# Side-chain replacements in a minibinder against YokI

The starting design is an 89-residue helical minibinder set against a mostly helical face of the putative ribonuclease YokI, from Gammaproteobacteria. All structures and outcomes here are computed predictions, not experimental measurements.

Target sequence: MPEAACYLSPDPLGLAGGVNPYSYVHNPANWVDPLGLTGCPVKEFDIVPYRPTTSPLENHHGVLDIWMAKNVPEYGGKYPKNSPTIALSKDAHDATKSTYRDWLREKTGKPVGGKIDWNNISNREMHKLTEKMFDSANVPQVNRGAYYRALNQYLYSGSFDPVKF

Starting design: KKELIRRLKEFFKRLNSRRRGEPVSKEDFKEMVKGLEKIFGRSFSSSELSEFRSIFNVLDDDGKGLSDTEYSFFLMYMLRALFRIAKRL

The predicted pose of the binder on its target:
């Protein structure tokens, strides 16, 4: 099965001694996932484009899409298909949504239906919210780093097209 | 102008690839600004420098330099500021 060629989890047993049934060498972050070259199944916390959805995992915009759309013209408006996301289980993604709703209530002072002037949400506040949502989804620091690097590459690769300048 | 944009892209690619794990210090920030002045071929004005410092300082929550995630936000806003400056040429 092609699945066997993409093992990223080591044998948890250690029973194999010096024999490793996995042929995969541990990847430096992003070797295959941003490019999609291996055809490996999407794993929890992989960094993937927002669309198309290629797995049962849910694609979470780490930095809120609406904040990026309002504050970062280079982002490309709401929900760009190629924007980086992090793949989360349904439960983890639900936890991020719960964190977001709590933040929204605190920020607006309203239990429901509060509106945010996104242009007034500072970099510092958005960074803190981003990290709180990652905390609630138990996103490891390595995957957070990969997400932020992919986001920055997305922003300046599109924004610095010499032909457009 | 095309050369300026190309050199900026290369510089930000290097910055984005920076090894993470240690805070980005004010000294690292000052070195970055010097690199950018070399790319622009001039010193930045006091108002430009004040803007860059503001971006750094707003994100440096504990005064100990930028964590990995703060650095990523910093690059995002620096890119926007530098893009705006480059467009005025």
């Amino acid at each position: 099965m092609p699945e066997a060629a993409c093992y990223l989890s080591p044998d948890p047993l250690g029973l194999a001694g010096g024999v490793n049934p996995y042929s995969y060498v541990h990847n430096p972050a992003n070797w295959v996932d941003p490019l999609g070259l291996t055809g490996c199944p999407v794993k929890e916390f992989d960094i993937v484009p927002y669309r198309p959805t290629t797995s049962p995992l849910e694609n979470h915009h780490g930095v809120l899409d609406i904040w990026m759309a309002k504050n970062v013209p280079e982002y490309g408006g709401k929900y760009p298909k190629n924007s980086p996301t992090i793949a989360l289980s349904k439960d983890a993604h639900d936890a991020t949504k719960s964190t977001y709703r709590d933040w929204l209530r605190e920020k607006t002072g309203k239990p429901v239906g509060g509106k945010i002037d996104w242009n007034n949400i500072s970099n510092r506040e958005m960074h803190k919210l981003t990290e709180k949502m990652f905390d609630s989804a138990n996103v490891p620091q390595v995957n957070r780093g990969a997400y932020y690097r992919a986001l920055n590459q997305y922003l300046y690769s599109g924004s610095f097209d010499p032909v457009k300048f | 102008k095309k050369e300026l944009i190309r050199r900026l892209k290369e510089f930000f690619k290097r910055l984005n690839s920076r090894r993470r794990g240690e805070p980005v210090s004010k000294e690292d920030f000052k070195e970055m600004v010097k690199g950018l002045e070399k790319i622009f071929g001039r010193s930045f004005s006091s108002s430009e420098l004040s803007e860059f410092r503001s971006i750094f300082n707003v994100l440096d929550d504990d005064g100990k330099g930028l964590s990995d995630t703060e650095y990523s936000f910093f690059l995002m806003y620096m890119l926007r500021a530098l893009f705006r400056i480059a467009k005025r040429l």

Binder helix 4 supplies most of the interface, placing Phe73 and Met76 against a largely nonpolar target patch that includes Val63, Trp67, Met68 and Met126. Helix 1 lies along target Arg149, Tyr156 and Phe160, while helix 3 and the following loop meet target Asn123 and Arg124. Each trial modifies the best design so far, called the parent, and is compared with it.

## The helix 4 face and its flanks

Trial 1. Under Leu59Ile + Glu70Met, the interface is predicted to become weaker. In the parent, binder Leu59 on helix 3 rests against target Asn123, and binder Glu70 on helix 4 against target His127. Isoleucine branches closer to the backbone and methionine removes a charge, but the variant cannot be placed reliably, so the cause stays open.

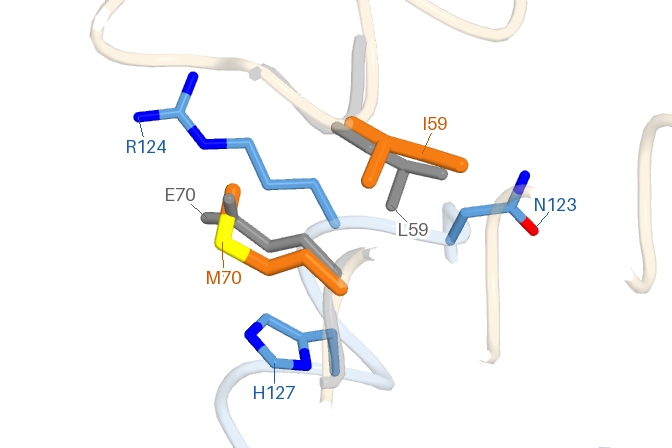
Leu59Ile + Glu70Met laid onto the parent's pose, with old side chains gray, new ones orange, and target Asn123, Arg124 and His127 blue. These views use one predicted model apiece and draw its polar contacts as dashes; a bond that most other predictions lack is treated as absent in the text.

Trial 2. From what the model says, Asn16Met likely diminishes binding. Binder Asn16, on helix 1, hydrogen bonds to the backbone of target Arg149 and touches target Tyr156. The variant has no dependable pose, but methionine lacks the amide, which suggests that this site prefers a compact polar group.

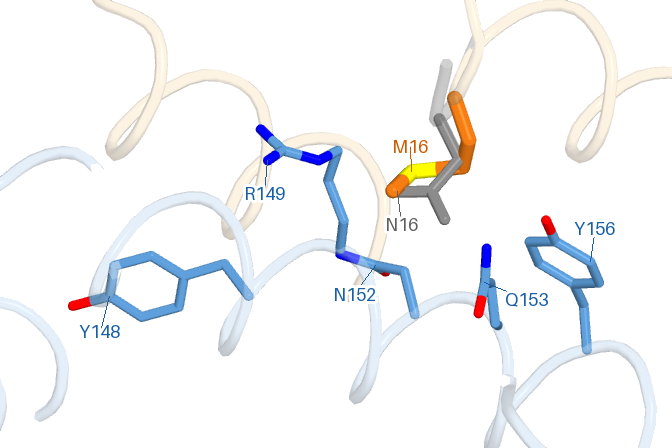
Asn16Met beside target Arg149, Asn152 and Tyr156.

Trial 3. Following Lys9Ile + Thr69Phe, predicted affinity decreases. Binder Lys9 hydrogen bonds to the backbone of target Phe160, while binder Thr69 bonds to target His127 and lies against Glu131 and Tyr148. Neither new side chain can hydrogen bond, and phenylalanine may crowd its site. With the pose uncertain, either could be responsible.

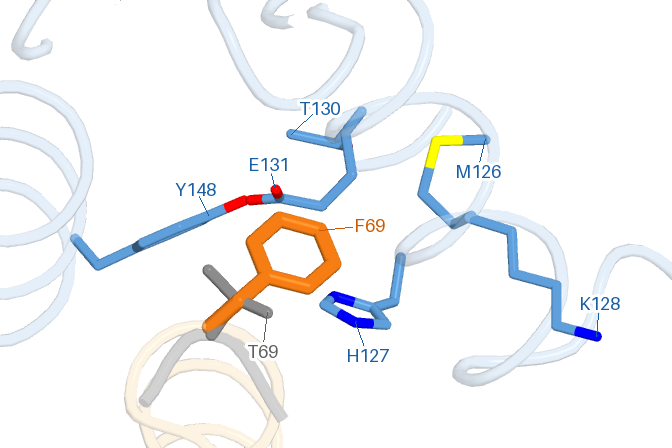
Thr69Phe laid onto the parent's pose, near target His127, Glu131 and Tyr148.

Trial 4 evaluates Lys1Met + Phe73Gln, and the result is modelled as a far looser binder. Binder Lys1 has no lasting target contact, whereas Phe73 nestles among target Val63, Met126, His127 and Tyr148. Putting a polar amide in that hollow is the likelier cause, although the replacements are not separated and no reliable pose emerges.

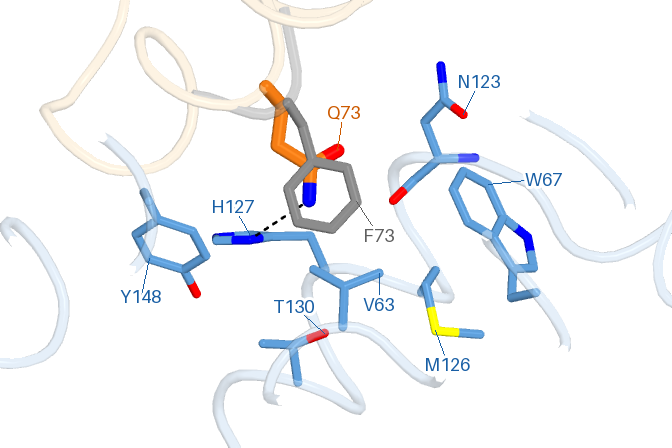
Phe73Gln among target Val63, Met126, His127 and Tyr148.

Trial 5. Under Asn16Leu + Phe73Met, the computed interface becomes much weaker. Leucine cannot reproduce the asparagine side chain's hydrogen bonding near target Arg149, and methionine replaces the flat ring beside target His127 with a flexible chain. The loss echoes trial 2, but the pose is unresolved and the share due to each replacement is unknown.

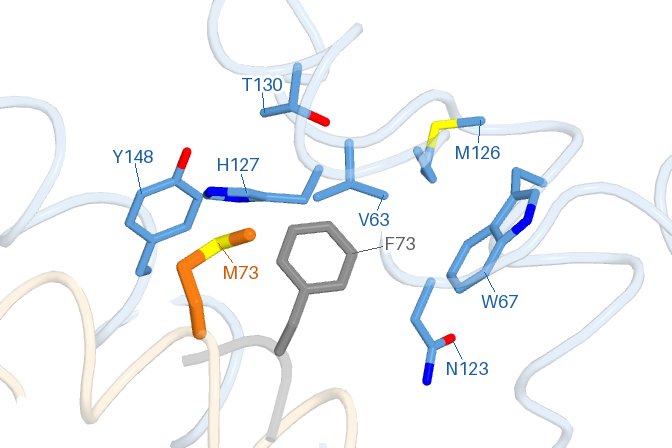
Phe73Met with target Val63, Trp67, His127 and Tyr148.

Trial 6. According to the model, Lys87Gln likely has little effect on binding. Either residue, at the end of binder helix 4, leans on target Phe165, so the charge seems dispensable in this pose. Elsewhere, binder Val58 gains a backbone hydrogen bond to target Arg124, and binder Arg80 leaves target Val72. The starting design remains the parent.

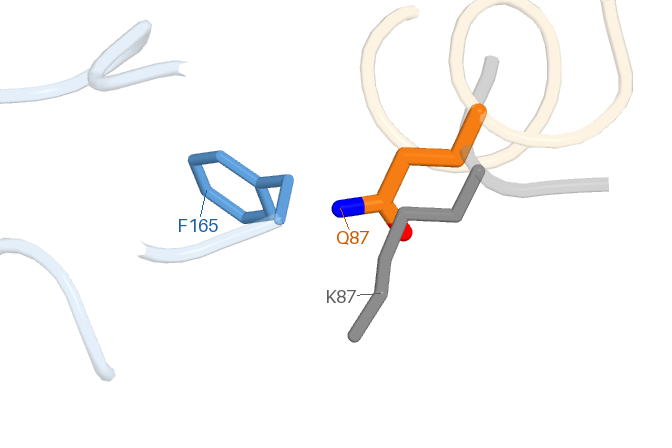
Lys87Gln next to target Phe165.

Trial 7. Following Val58Glu + Phe73Met, predicted affinity increases, and both replacements are carried forward. Binder Val58 touches target Arg124, whereas Glu58 hydrogen bonds to the side chain and backbone of target Asn123. Binder Met73 keeps only target His127 among the ring's former neighbours, and the pose shifts. The new polar bonds plausibly outweigh the reduced packing, though Glu58 is not tested alone.

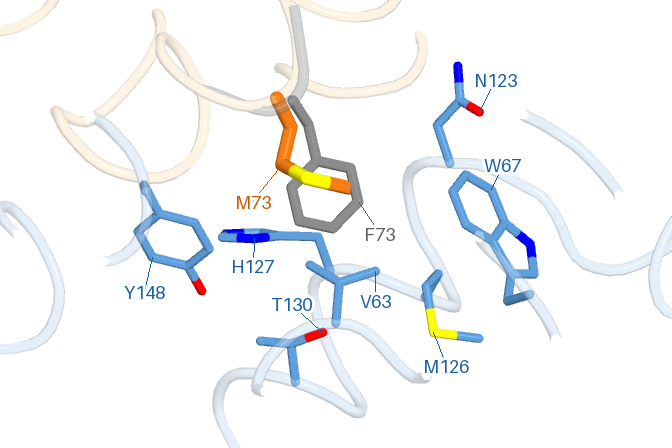
Phe73Met near target Val63, Asn123, His127 and Tyr148.

## Around target Arg149, Asn152 and Tyr156

Trial 8 evaluates Phe12Ala + Asp61Gly, and the variant is expected to bind about as tightly as the parent, which is retained. Binder Ala12 still reaches target Tyr156, but Gly61 in the binder loop gives up a salt bridge to target Arg124. A new hydrogen bond from binder Asn16 to target Tyr156 may compensate. Neither the ring nor the bridge appears essential here.

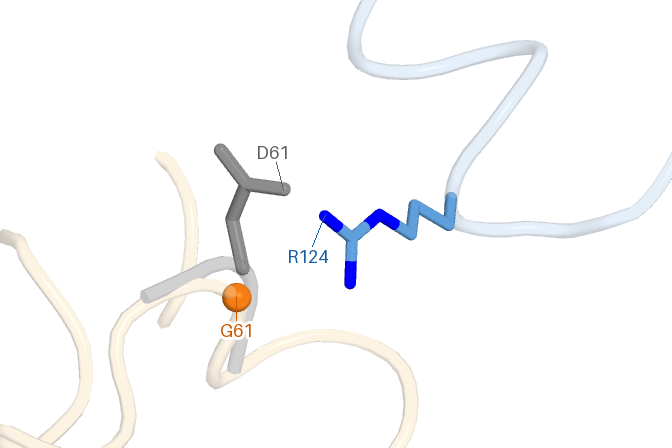
Asp61Gly beside target Arg124.

Trial 9. Under Leu75Phe, the interface is predicted to become far weaker. Binder Leu75, on helix 4, only grazes target Asn152 and Tyr156, and the variant cannot be positioned with confidence. Such slight contacts do not explain the loss, though the larger ring might disturb the binder's own packing.

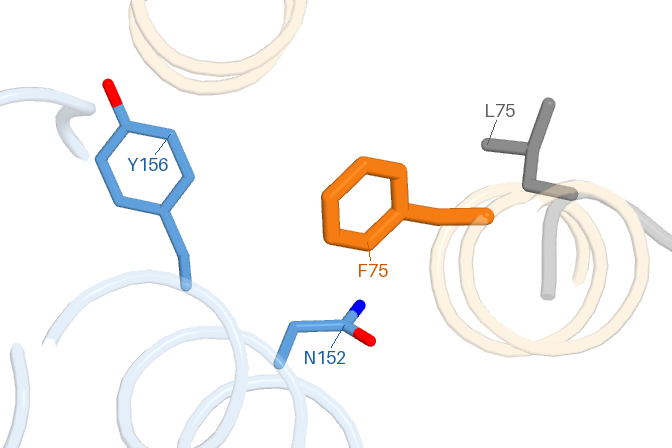
Leu75Phe near target Asn152 and Tyr156.

Trial 10. The model indicates that Asn16Tyr likely diminishes binding. Binder Tyr16 keeps the hydrogen bond to the backbone of target Arg149, but loses the parent's bond to target Asn152 and its contact with Tyr156. Binder Lys9 and Lys13 also come off that target tyrosine, suggesting that the bulkier residue unsettles helix 1.

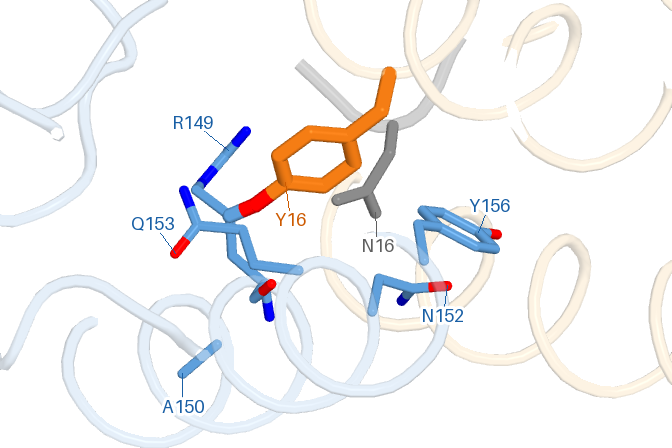
Asn16Tyr with target Arg149, Asn152 and Tyr156.

Trial 11. Following Asn16Glu + Met73His, computed affinity decreases sharply. Unlike asparagine, a charged glutamate side chain cannot donate a hydrogen bond to target Asn152 or the Arg149 backbone. Histidine brings polarity into the largely nonpolar site by target His127. Both are plausible costs, but there is no trustworthy pose to check them against.

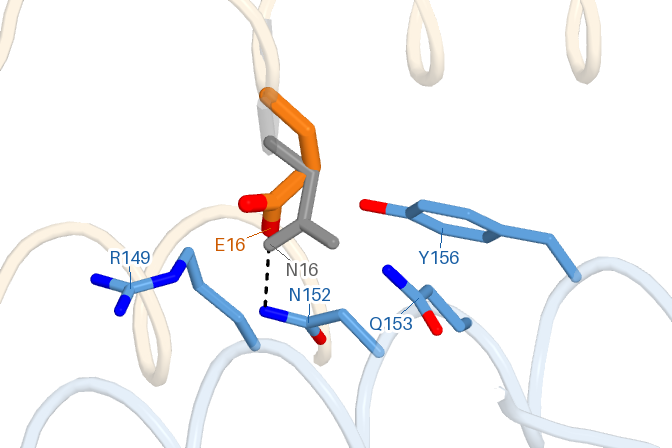
Asn16Glu among target Arg149, Asn152, Gln153 and Tyr156.

Trial 12 evaluates Leu79Phe, and the result is a tighter predicted binder that becomes the parent. On binder helix 4, Leu79 touches target Tyr156, and Phe79 keeps that contact while reaching target Glu74. The broader ring probably fills this space better. Farther away, binder Leu59 and Met73 gain contact with target His127 and Val63 respectively, although binder Glu58 loses its bond to the backbone of target Asn123.

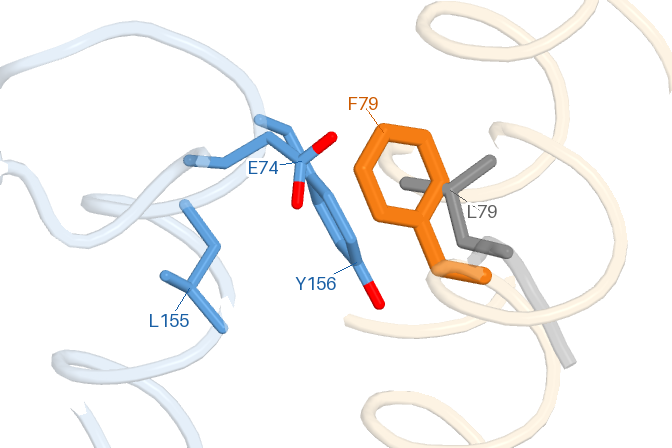
Leu79Phe with target Glu74, Leu155 and Tyr156.

## Around target Asn123 and His127

Trial 13. Under Glu58Asp + Leu75Phe, the modelled interface becomes much weaker. The shorter binder Asp58 retains a backbone hydrogen bond to target Arg124 but no longer lies against it. Binder Phe75 now presses on target Asn152, while binder Asn16 loses its packing there. Given trial 9, Phe75 could account for much of the loss, leaving the effect of aspartate uncertain.

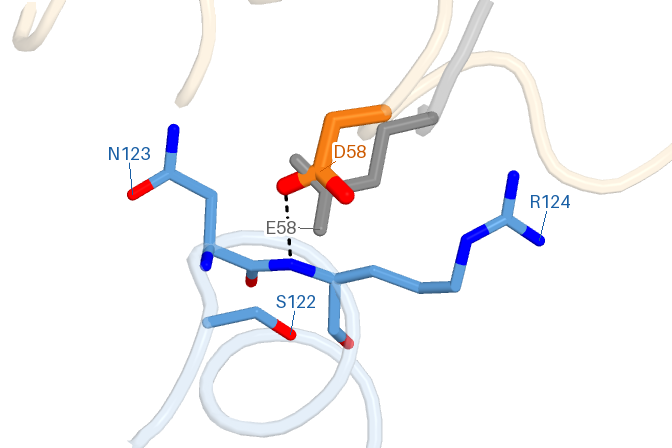
Glu58Asp beside target Ser122, Asn123 and Arg124.

Trial 14. From what the model says, Leu59Gln + Met73His likely diminishes binding greatly. Binder Gln59 only brushes target His127, where leucine sits firmly. Binder His73 gains a hydrogen bond to that histidine but loses target Val63, and binder Met76 loses target Trp67. One polar bond apparently cannot repay the lost nonpolar packing.

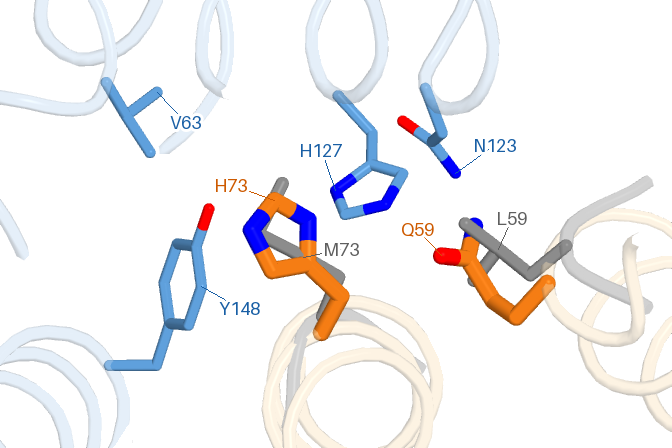
Leu59Gln + Met73His with target Val63, Asn123, His127 and Tyr148.

Trial 15. Following Arg19Glu + Met73Phe, predicted affinity increases, and the pair is kept. Binder Arg19 holds a positive charge close to target Arg149, whereas Glu19 makes no persistent contact. The restored binder Phe73 adds target Met126 to contacts with Val63, His127 and Tyr148. Fuller packing and reduced repulsion may both help, although binder Arg20 now approaches target Arg149 instead.

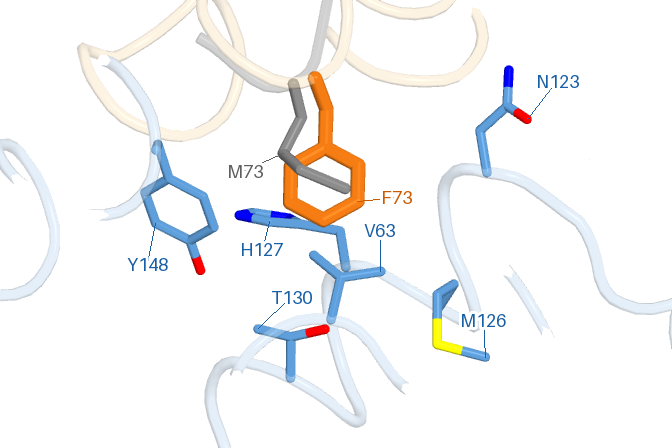
Met73Phe among target Val63, Met126, His127 and Tyr148.

## Helix 4 between target Trp67 and Asn152

Trial 16 evaluates Tyr77Val, and the variant is expected to bind more tightly, so it becomes the parent. Binder Tyr77 touches target Trp67 and hydrogen bonds to target Asn123, while valine keeps only a packing contact with the latter. Binder Glu58, however, gains hydrogen bonds to target Asn123 and Arg124. The smaller residue may let helix 3 settle more favorably.

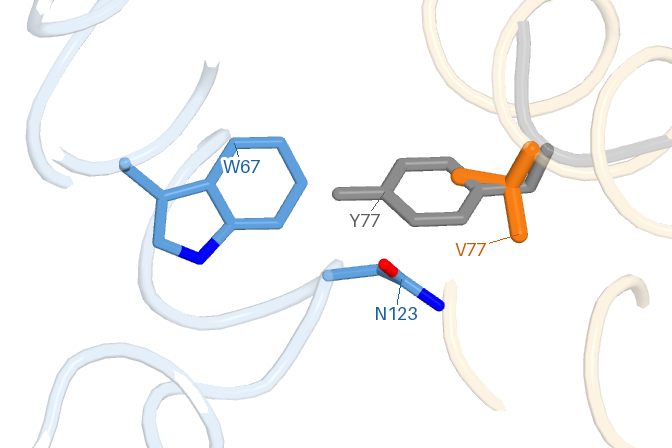
Tyr77Val beside target Trp67 and Asn123.

Trial 17. Under Ser72Gly + Phe83Met, the interface is predicted to become stronger, and both are carried forward. Binder Gly72 gives up contact with target Tyr148 but keeps its backbone bond to target Asn152, while binder Met83 meets target Glu74 as phenylalanine does. Binder Met76 gains a backbone bond to target Asn152, and binder Phe79 reaches target Leu155. Helix 4 may sit closer, though neither replacement can be credited alone.

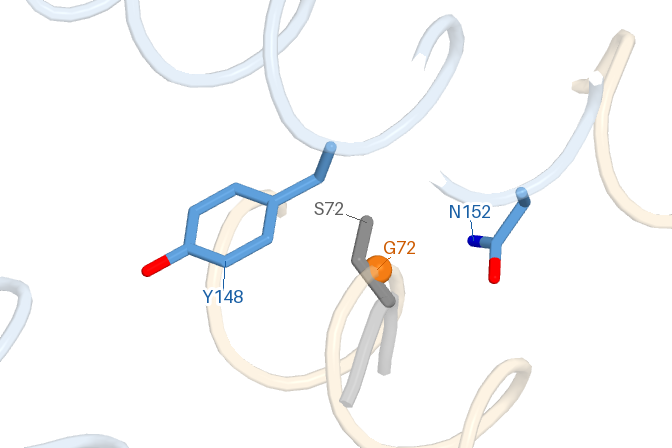
Ser72Gly next to target Tyr148 and Asn152.

Trial 18. According to the model, Phe73Met + Met76Leu likely leaves binding about the same, and the parent stays. Binder Met73 keeps target Trp67, Met126 and His127 but loses Val63, Asn123 and Tyr148. Binder Leu76 preserves methionine's contacts and adds target Leu151. A gain at one position may offset a loss at the other.

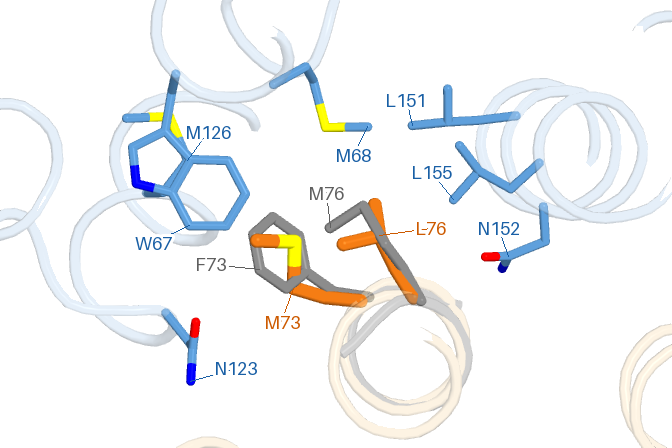
Phe73Met + Met76Leu with target Trp67, Met68, Met126, Leu151 and Leu155.

## The whole interface

The best design overall comes from trial 17 and is predicted to bind far better than the start. It carries Arg19Glu + Val58Glu + Ser72Gly + Tyr77Val + Leu79Phe + Phe83Met.

Final design: KKELIRRLKEFFKRLNSRERGEPVSKEDFKEMVKGLEKIFGRSFSSSELSEFRSIFNELDDDGKGLSDTEYGFFLMVMFRALMRIAKRL

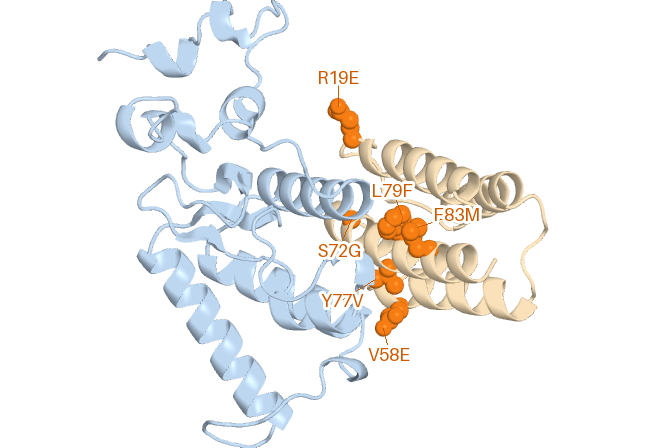
The final complex, with the target pale blue, the binder pale orange and side chains that differ from the start as orange spheres.

Against this target, the predictions favor a nonpolar ridge on binder helix 4. Phe73 fills the hollow around target Val63, Met126 and Tyr148, Met76 covers target Trp67 and Met68, and Phe79 spans target Glu74, Leu155 and Tyr156. Methionine at binder position 73 and leucine at 76 are tolerated in some combinations. Beside the ridge, smaller residues are favored: valine at 77 and, together with Met83, glycine at 72.

Polar contacts flank that ridge. The favored design has binder Asn16 bonding to target Asn152 and the Arg149 backbone, and binder Glu58 bonding to target Asn123 and Arg124. Binder Asp61 and Asp68 pair with positive target side chains, although Asp61 appears dispensable in the one combination tried.

The predictions disfavor methionine or tyrosine at binder position 16 and phenylalanine at 75. Leucine or glutamate at 16 and glutamine or histidine at 73 also look best avoided, though that evidence comes only from paired replacements.